The target was the SnoaL-like protein from Geodermatophilus.

Target sequence: MTVSEQHDPVAAYGAAWLATDEQDRRALLARAWAPDGVYCDPLDLVTGREALAAHIAATQASLAGGRVEVTGEPTRHHDSALFHWRITDASGATVLTGLDVVQFDDAGRIRRLTGFFDDAPAAS

Starting nanobody, numbered sequentially along the chain: QVQLQESGGGLVQAGGSLRLSCAASGSISSHRMWGWYRQAPGKQREFVAISVLGRRRIAGSVKGRFTISRDNAKNTVYLQMNSLEPEDTAVYYCNVLPSSKVYWGQGTQVTVSA

The two are predicted to dock like this:
């Protein structure tokens, strides 16, 4: 991991989804997320770091040992980035995938995240 | 607040079928994520199936044997389990994830005898 990757807000955001300690998660979100940043996906709209930390913890609890991981490299231009993600269960089996579009503030933190779920996997 | 109650578990011979139900009290939006998980003694709770936004995912270990469905009018999600094997023996839990709090049911025991 390079020094520039450690300061990357998308990498810090992804690390917050992997953190299991609440203090670590809060520290990562303080680096990645604007204080009044908005998280929006098809199920929920959540504002601020504390509400987002609670949302992440509840999602982790619902997965019972699963993981939410940013996958691949973000595509970036101007104040925006797009990245893909994957949810796996404790055995590593894919539960859900999707993508997020984020917009950064002048300090380089995510001020808005808009998430989308991928279509269902091939018909099962 | 949402409260969840699983039902439909029991003892069944290998090759048999069971249908689990998870009924919710309180208001549930049709776009919520519902999940089924199971936990055998001494093992971690593992993913079985989810239903979200009209989409379904089924764990690979039970794909082709288990099906998730939902009845929004009854605030109920179902797990149809066919061709049961002894390895399917576990307590089955449902959950639902609203915004920032997950709700779990109490679980229902499924026991598959050889």
């Amino acid at each position: 991991m390079t020094v520039s990757e450690q300061h990357d807000p998308v990498a810090a955001y992804g690390a917050a989804w992997l953190a299991t300690d609440e203090q670590d998660r809060r520290a990562l979100l303080a680096r990645a997320w604007a204080p009044d940043g908005v998280y929006c996906d098809p199920l929920d709209l959540v504002t601020g770091r504390e509400a987002l930390a609670a949302h992440i913890a509840a999602t982790q609890a619902s997965l019972a040992g699963g993981r939410v991981e940013v996958t691949g490299e973000p595509t970036r231009h101007h104040d925006s980035a797009l990245f893909h993600w994957r949810i796996t269960d404790a055995s590593g089996a894919t539960v859900l995938t999707g993508l997020d579009v984020v917009q950064f503030d002048d300090a380089g933190r995510i001020r808005r995240l808009t998430g989308f779920f991928d279509d269902a996997p091939a018909a099962s | 607040q949402v409260q969840l109650q699983e039902s439909g578990g029991g003892l069944v011979q290998a090759g048999g079928s069971l249908r689990l139900s998870c009924a919710a009290s309180g208001s549930i939006s049709s776009h919520r994520m519902w999940g089924w998980y199971r936990q055998a003694p001494g093992k971690q709770r593992e993913f079985v199936a989810i239903s979200v936004l009209g989409r379904r995912r089924i764990a690979g270990s039970v794909k082709g044997r288990f099906t998730i469905s939902r009845d929004n009018a009854k605030n109920t999600v179902y797990l149809q389990m066919n061709s049961l094997e002894p390895e399917d023996t576990a307590v089955y839990y449902c959950n639902v994830l609203p915004s920032s709090k997950v709700y779990w049911g109490q679980g229902t025991q499924v026991t598959v005898s050889a």

Every structure and every effect on binding here was computed from predicted complexes, not measured.

We began with serine 100 to tryptophan, in the binder's CDR3. Relative to the starting design, our incumbent, the swap made the predicted interaction much weaker. The serine had only brushed Ala54, His55 and Ala58 on a target helix, and the mutant could not be placed with confidence. Presumably there was too little room for an indole ring.

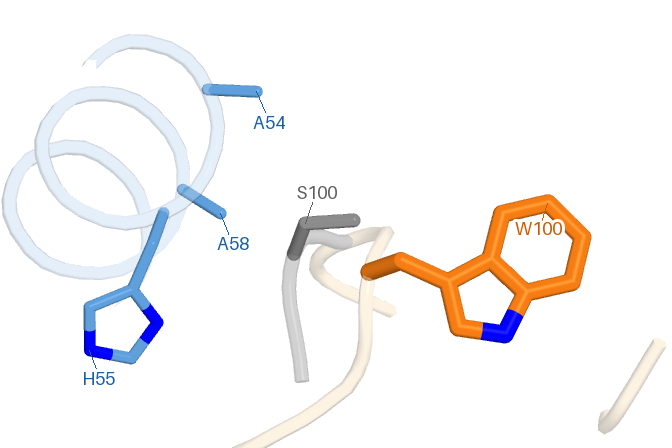
Serine 100 to tryptophan, overlaid on the earlier pose by target Ala54, His55 and Ala58, with the old side chain gray, the new one orange and target residues blue. Only one of the repeated predictions is pictured each time, with dashes for its possible hydrogen bonds; the discussion ignores those that don't recur across predictions.

Next came isoleucine 50 to valine, in CDR2. The outcome for predicted engagement of the target was a large loss. The isoleucine had rested against Val95 on a target strand, and with valine no reliable pose emerged. Valine is just one carbon smaller, so this hydrophobic contact seemed to need a close fit.

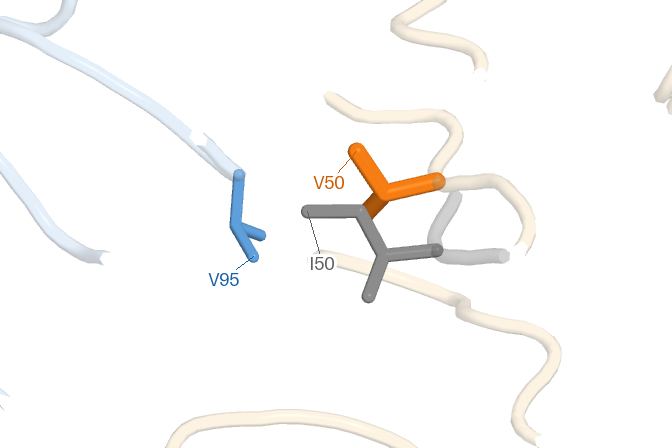
Isoleucine 50 to valine, beside target Val95.

Also in CDR2, we had arginine 55 to histidine. What this did to predicted binding was reduce it. The arginine had lain along the target's Asp119 and Ala120, forming a salt bridge with the aspartate. Histidine, shorter and mostly uncharged, would struggle to do the same, though the mutant's pose was too uncertain to tell.

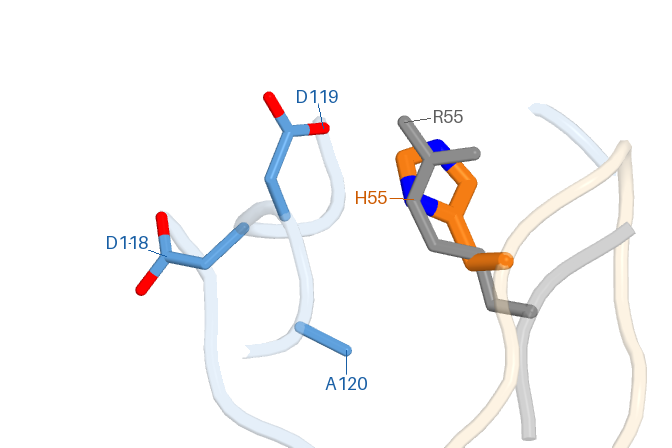
Arginine 55 to histidine, near target Asp118, Asp119 and Ala120.

The same position then went from arginine 55 to phenylalanine. Against the incumbent, this made the modelled interaction far weaker. Phenylalanine could not pair with the target's Asp119, and again there was no trustworthy pose. Either the missing charge or the rigid ring might have been responsible.

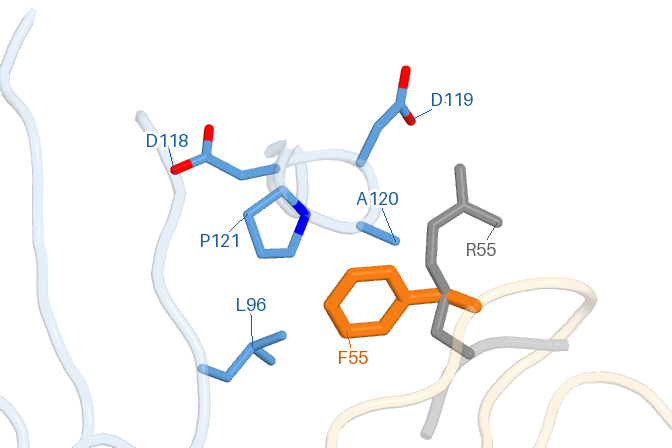
Arginine 55 to phenylalanine, among target Leu96 and Asp118 through Pro121.

The next mutant combined histidine 31 to serine, in CDR1, with arginine 57 to isoleucine, in CDR2. The result for computed engagement was a loss. The histidine had leaned on the target's Leu43 and the arginine on its Pro121. With both swaps made together and no dependable model of the complex, we could not blame either alone.

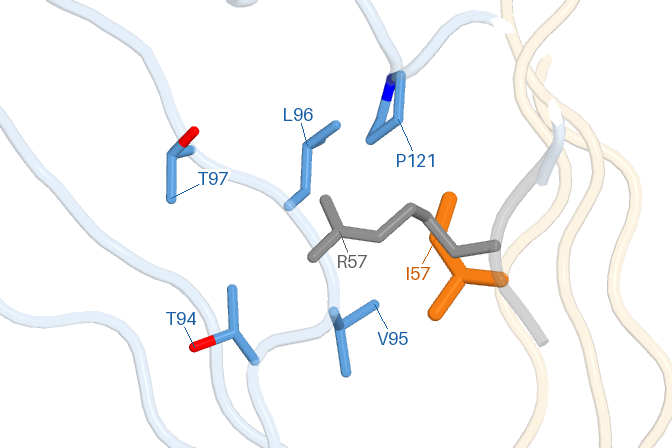
Arginine 57 to isoleucine, near target Thr94 through Thr97 and Pro121.

Then came arginine 57 to asparagine, with valine 102 to alanine in CDR3. Their effect on predicted binding was to improve it. Binder residue 57 traded its contact with the target's Pro121 for a hydrogen bond to the backbone of target Val95, while Ala102 sat against target Ala61 and Ser62 as the valine had. A short amide is a natural partner for exposed strand backbone, but neither swap was tested alone. This mutant became the incumbent, carrying both forward.

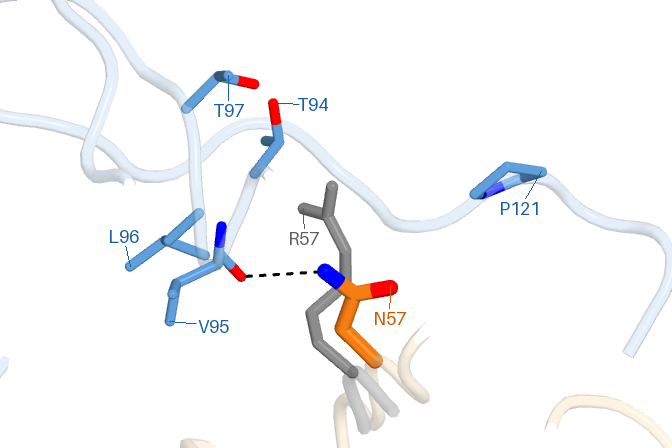
Arginine 57 to asparagine, near target Thr94 through Thr97 and Pro121.

On that background we tried serine 99 to asparagine, in CDR3. It left the predicted interaction neither stronger nor weaker. The serine had touched the target's Asp44 and hydrogen-bonded through its backbone to target His55, whereas the asparagine held no lasting contact. The binder's Arg55 also lost its salt bridge to target Asp119, suggesting these contacts were dispensable. The incumbent stayed.

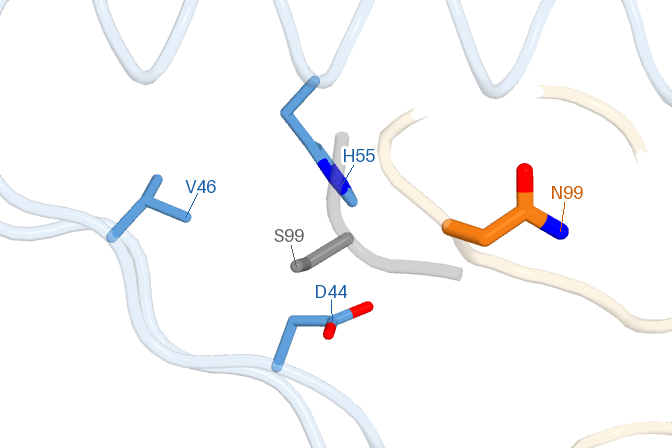
Serine 99 to asparagine, near target Asp44, Val46 and His55.

We returned to CDR2 for arginine 55 to isoleucine. The outcome for modelled engagement was an improvement. The salt bridge to target Asp119 gave way to packing against Phe117, on a target strand. So the charge was not essential, and the trouble with histidine and phenylalanine, tried on the starting design, may have been shape: a branched aliphatic chain could settle where a flat ring could not. Ile55 joined the incumbent.

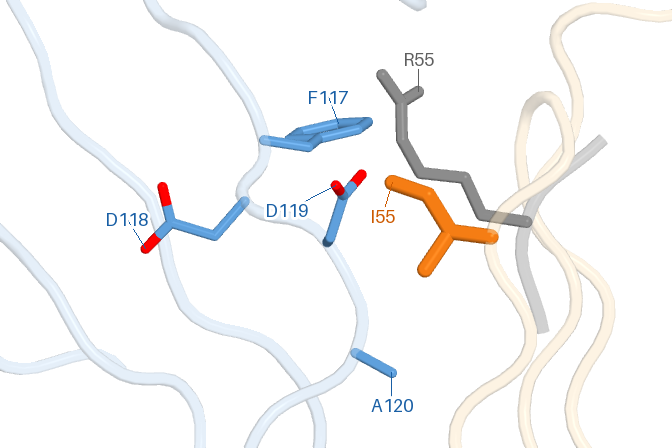
Isoleucine replacing arginine 55, beside target Phe117 through Ala120.

Next was asparagine 95 to lysine, in CDR3. This sharply reduced predicted binding. The asparagine had made a hydrogen bond to the backbone of Ser62, on the target helix, and the mutant found no convincing pose. A long, charged chain was probably a poor substitute for a compact amide at that spacing.

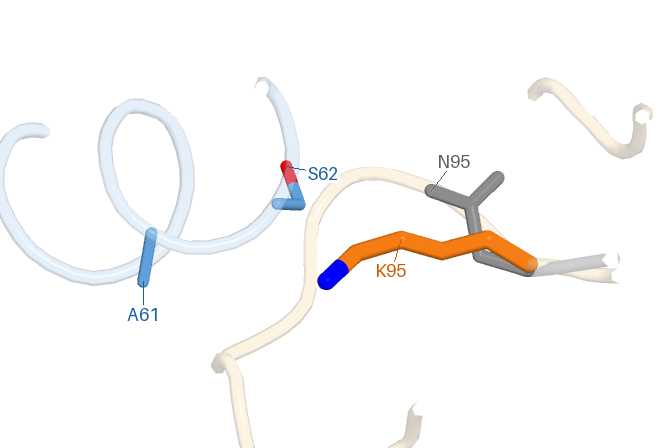
Asparagine 95 to lysine, overlaid on the earlier pose by target Ala61 and Ser62.

In CDR1 we tried histidine 31 to arginine. Relative to the incumbent, the computed interaction was about as strong as before. The histidine by now only grazed the target's Pro42 and Leu43, and the arginine reached a hydrogen bond to the Pro42 backbone. The binder's Met33 meanwhile came away from Leu43, perhaps cancelling the benefit. The swap was set aside.

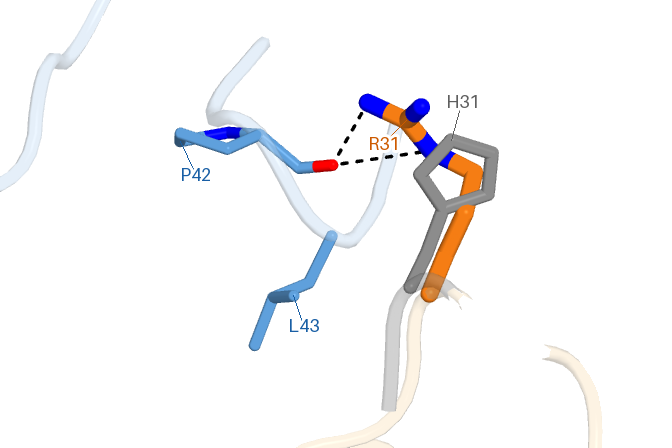
Histidine 31 to arginine, beside target Pro42 and Leu43.

Then we had serine 99 to arginine. For predicted engagement, the outcome was no change. In the incumbent the serine merely skimmed target Asp44, His55 and Ala58, while the arginine formed a salt bridge with Asp44. Exposed charge pairs often gain little over contact with water, which may have applied here. The serine stayed.

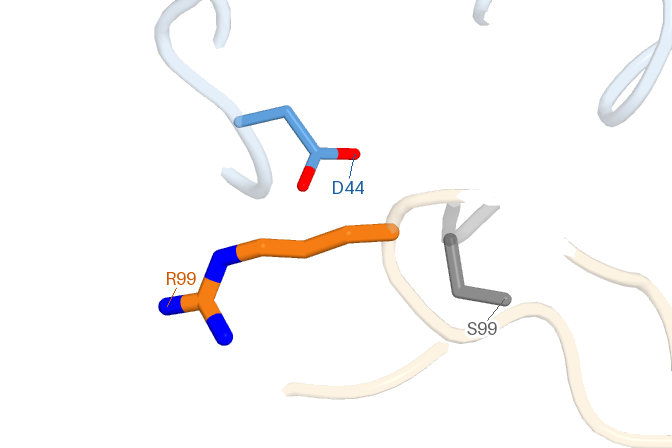
Serine 99 to arginine, with target Asp44.

Nearby in CDR3 came leucine 97 to valine. What this did to modelled binding was essentially nothing. Both side chains nestled against the target's Ser62, so a smaller hydrophobic residue apparently served as well. The incumbent kept its leucine.

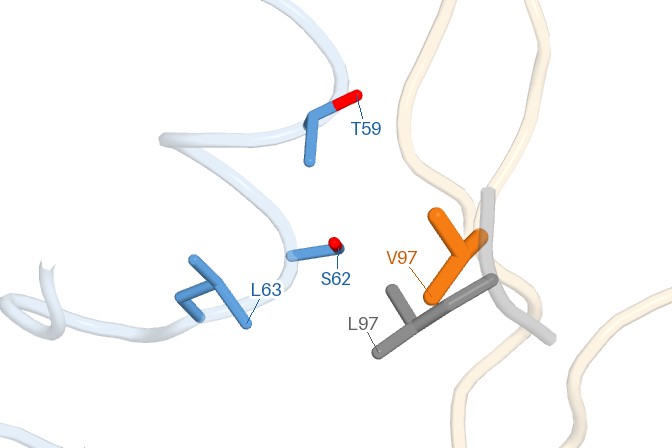
Leucine 97 to valine, near target Thr59, Ser62 and Leu63.

The following mutant carried valine 52 to isoleucine and arginine 56 to methionine in CDR2, plus asparagine 95 to histidine and alanine 102 to leucine in CDR3. Together they made the predicted interaction much weaker. The binder's Val52 had packed against target Leu43 and Phe117, and Arg56 had scarcely reached target Ala120. Asn95 and Ala102 had both met target Ser62. No credible pose remained. Enlarging three residues in close contact could have crowded the interface, but no single swap was isolated.

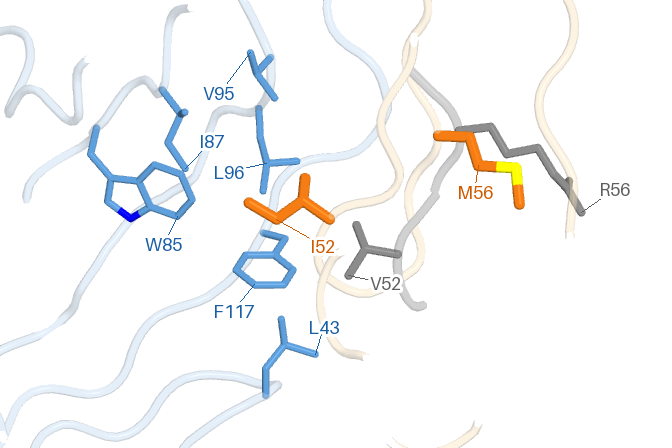
Valine 52 to isoleucine and arginine 56 to methionine, overlaid on the earlier pose, with target residues including Leu43, Val95, Leu96 and Phe117.

Another mutant joined histidine 31 to arginine, isoleucine 58 to tyrosine in CDR2, proline 98 to valine in CDR3, and serine 99 to asparagine. The outcome for computed engagement was a gain. The binder's Arg31 hydrogen-bonded to the backbone of target Pro42 and lay against Leu43. Residue 58 had no stable contact before or after, Val98 gave up the proline's contact with Leu43, and Asn99 only brushed target Asp44.

The neighbours shifted too. The binder's Ile55 reached target Asp119, Asn57 hydrogen-bonded to the backbone of target Thr94, and Ser100 used its own backbone to bond with Asp44. Binder Met33, Gln44 and Leu97 left target Leu43, Ala90 and Ser62, respectively. Removing the proline may have let CDR3 resettle, but the credit belonged to the set, whose swaps at 31 and 99 had each been neutral alone. All four entered the incumbent.

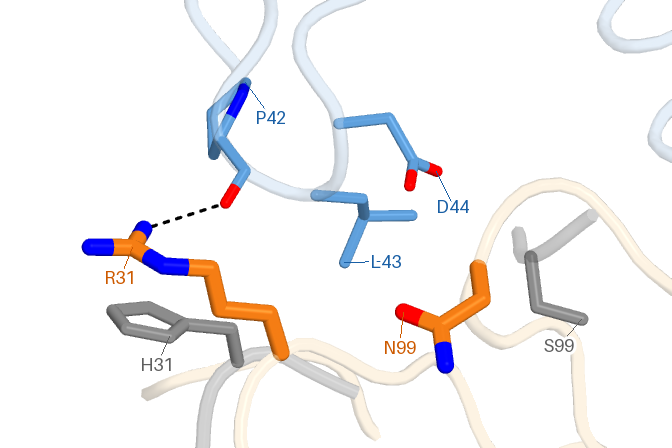
Histidine 31 to arginine and serine 99 to asparagine, near target Pro42, Leu43 and Asp44.

From there we tried arginine 32 to alanine, in CDR1. This improved predicted binding. In the starting design the arginine had formed a salt bridge with target Asp44, but by now it only glanced off target Leu43, and so did the alanine. The contacts did not explain the gain. Ala32 was carried forward.

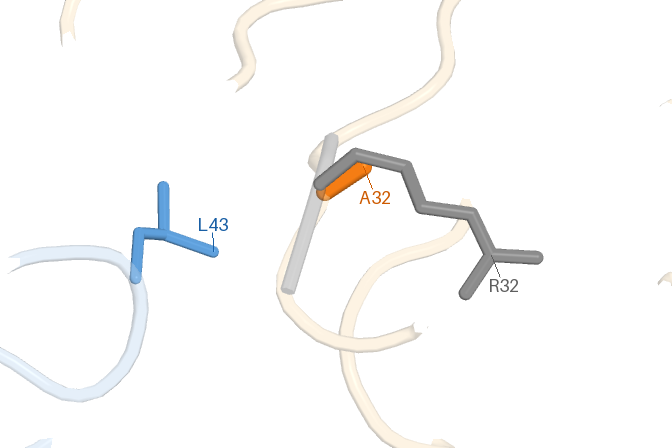
Arginine 32 to alanine, beside target Leu43.

Next came isoleucine 50 to tyrosine, arginine 56 to phenylalanine, leucine 97 to aspartate and asparagine 99 to arginine, all at once. They made the modelled interaction far weaker than the incumbent's. The binder's Ile50 had rested on target Val95 and Leu96, and Leu97 on target Ala58 and Thr59. Arg56 and Asn99 had hardly met target Ala120 and Asp44, respectively. The mutant's pose was unresolved. A bulky ring at 50 and a charge at 97 were both plausible culprits, though we could not separate the four.

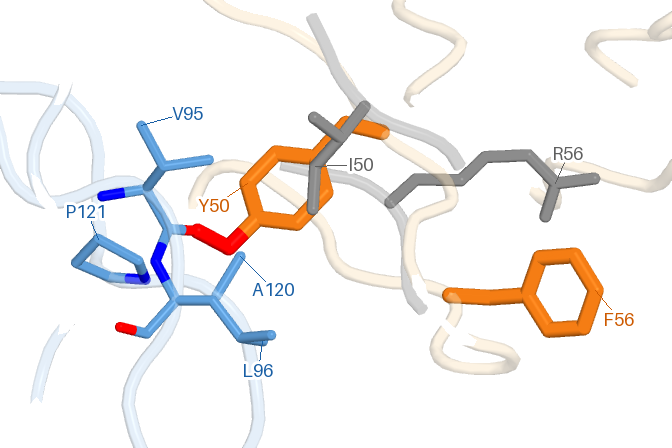
Isoleucine 50 to tyrosine and arginine 56 to phenylalanine, near target Val95, Leu96, Ala120 and Pro121.

We then paired arginine 56 to threonine with valine 98 to threonine. Predicted engagement came out unchanged. Binder residue 56 still just skirted target Ala120, and residue 98 still had no persistent contact. Target Leu43 gained the binder's Met33 and Leu97 as partners and lost Arg31. Both swapped positions seemed peripheral, and the incumbent stood.

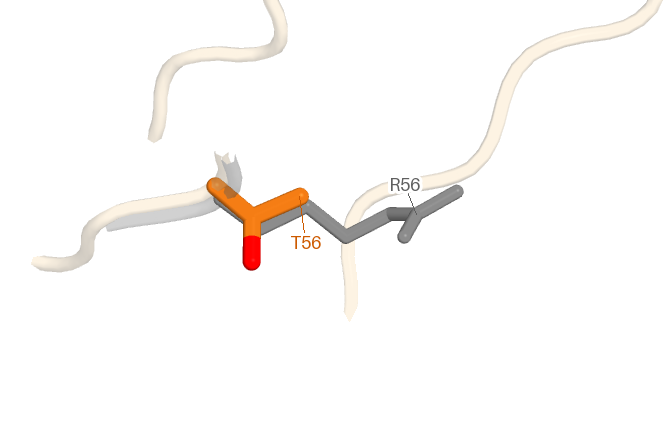
Arginine 56 to threonine, with no target residue close enough to draw.

Then came leucine 97 to glutamate by itself. It greatly reduced computed binding. The leucine had covered Ala58 and Thr59 on the target helix, and the mutant could not be positioned reliably. Since valine had been tolerated, the likely problem was burying a carboxylate against an uncharged surface, which would also fit the mutant containing aspartate.

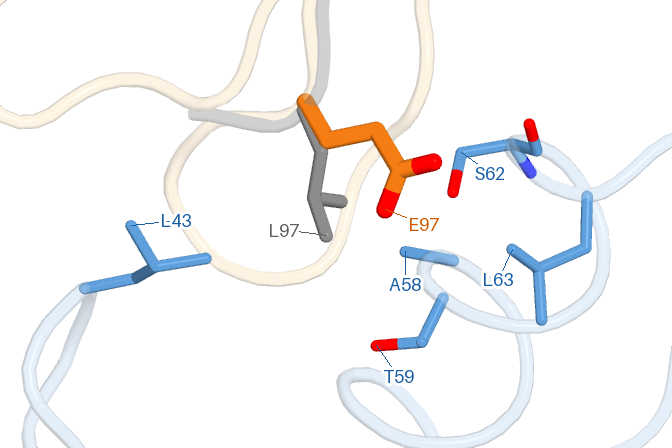
Leucine 97 to glutamate, overlaid on the earlier pose among target Leu43, Ala58, Thr59, Ser62 and Leu63.

We also tried asparagine 95 to tyrosine. Relative to the incumbent, it made the predicted interaction much weaker. The asparagine had still been hydrogen-bonded to the backbone of target Ser62, and with tyrosine no secure pose appeared. Lysine, histidine and tyrosine are all larger than asparagine, so the site probably needed a small polar group, although histidine was only tested alongside other swaps.

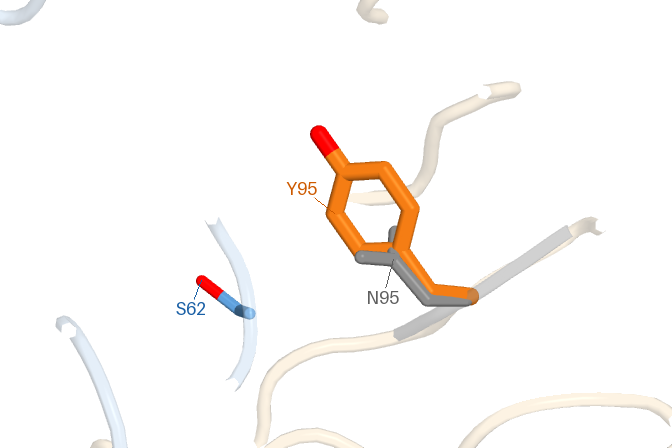
Asparagine 95 to tyrosine, overlaid on the earlier pose by target Ser62.

The best design overall was therefore the incumbent that gained Ala32. It differed from the start by Arg31, Ala32, Ile55, Asn57, Tyr58, Val98, Asn99 and Ala102. Its interface was modelled with confidence, and its predicted binding was far better than the starting design's.

Final sequence: QVQLQESGGGLVQAGGSLRLSCAASGSISSRAMWGWYRQAPGKQREFVAISVLGIRNYAGSVKGRFTISRDNAKNTVYLQMNSLEPEDTAVYYCNVLVNSKAYWGQGTQVTVSA

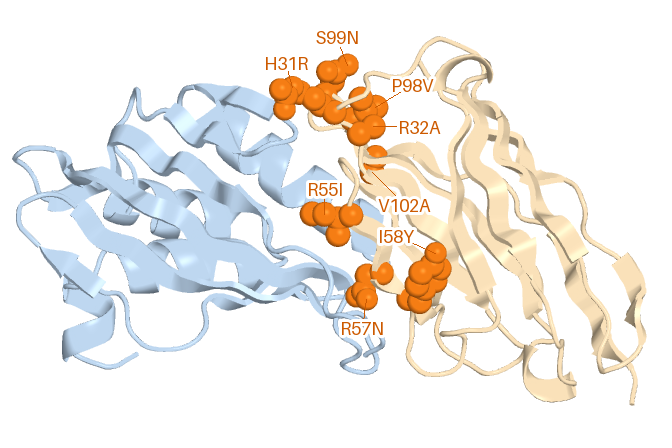
The final complex, with the target pale blue, the binder pale orange and the side chains that differ from the start as orange spheres.

So what did this target want? On its hydrophobic patch, the predictions favored closely fitted aliphatic side chains from CDR2: Ile50 on target Val95 and Leu96, Val52 on Leu43 and Phe117, and Ile55 on Phe117. Around these, the best design placed the binder's Leu53 against target Pro42, with Arg31 hydrogen-bonding to the Pro42 backbone and Asn57 to that of target Thr94 and Val95.

Along the target helix, the predictions favored modest side chains from CDR3: Asn95 bonding to the Ser62 backbone, a leucine over Ala58 and Thr59 at position 97, where valine was also tolerated, and a small Ala102 against Ala61 and Ser62. The binder's Ser100 ended up hydrogen-bonded to target Asp44 and His55. The framework contributed without being varied, with Tyr37, Arg45 and Trp104 meeting the target from Ala61 to Ala64, and Phe47 meeting its Asp89 and Val95.

The predictions argued against shortening binder position 50, putting a ring at 55, enlarging 95, placing an acid at 97 or adding a bulky ring at 100. Positions 56, 98 and 99 looked more forgiving. Salt bridges to the target's Asp44 and Asp119 were dispensable, and what the predictions favored was snug hydrophobic packing together with hydrogen bonds to the target's backbone.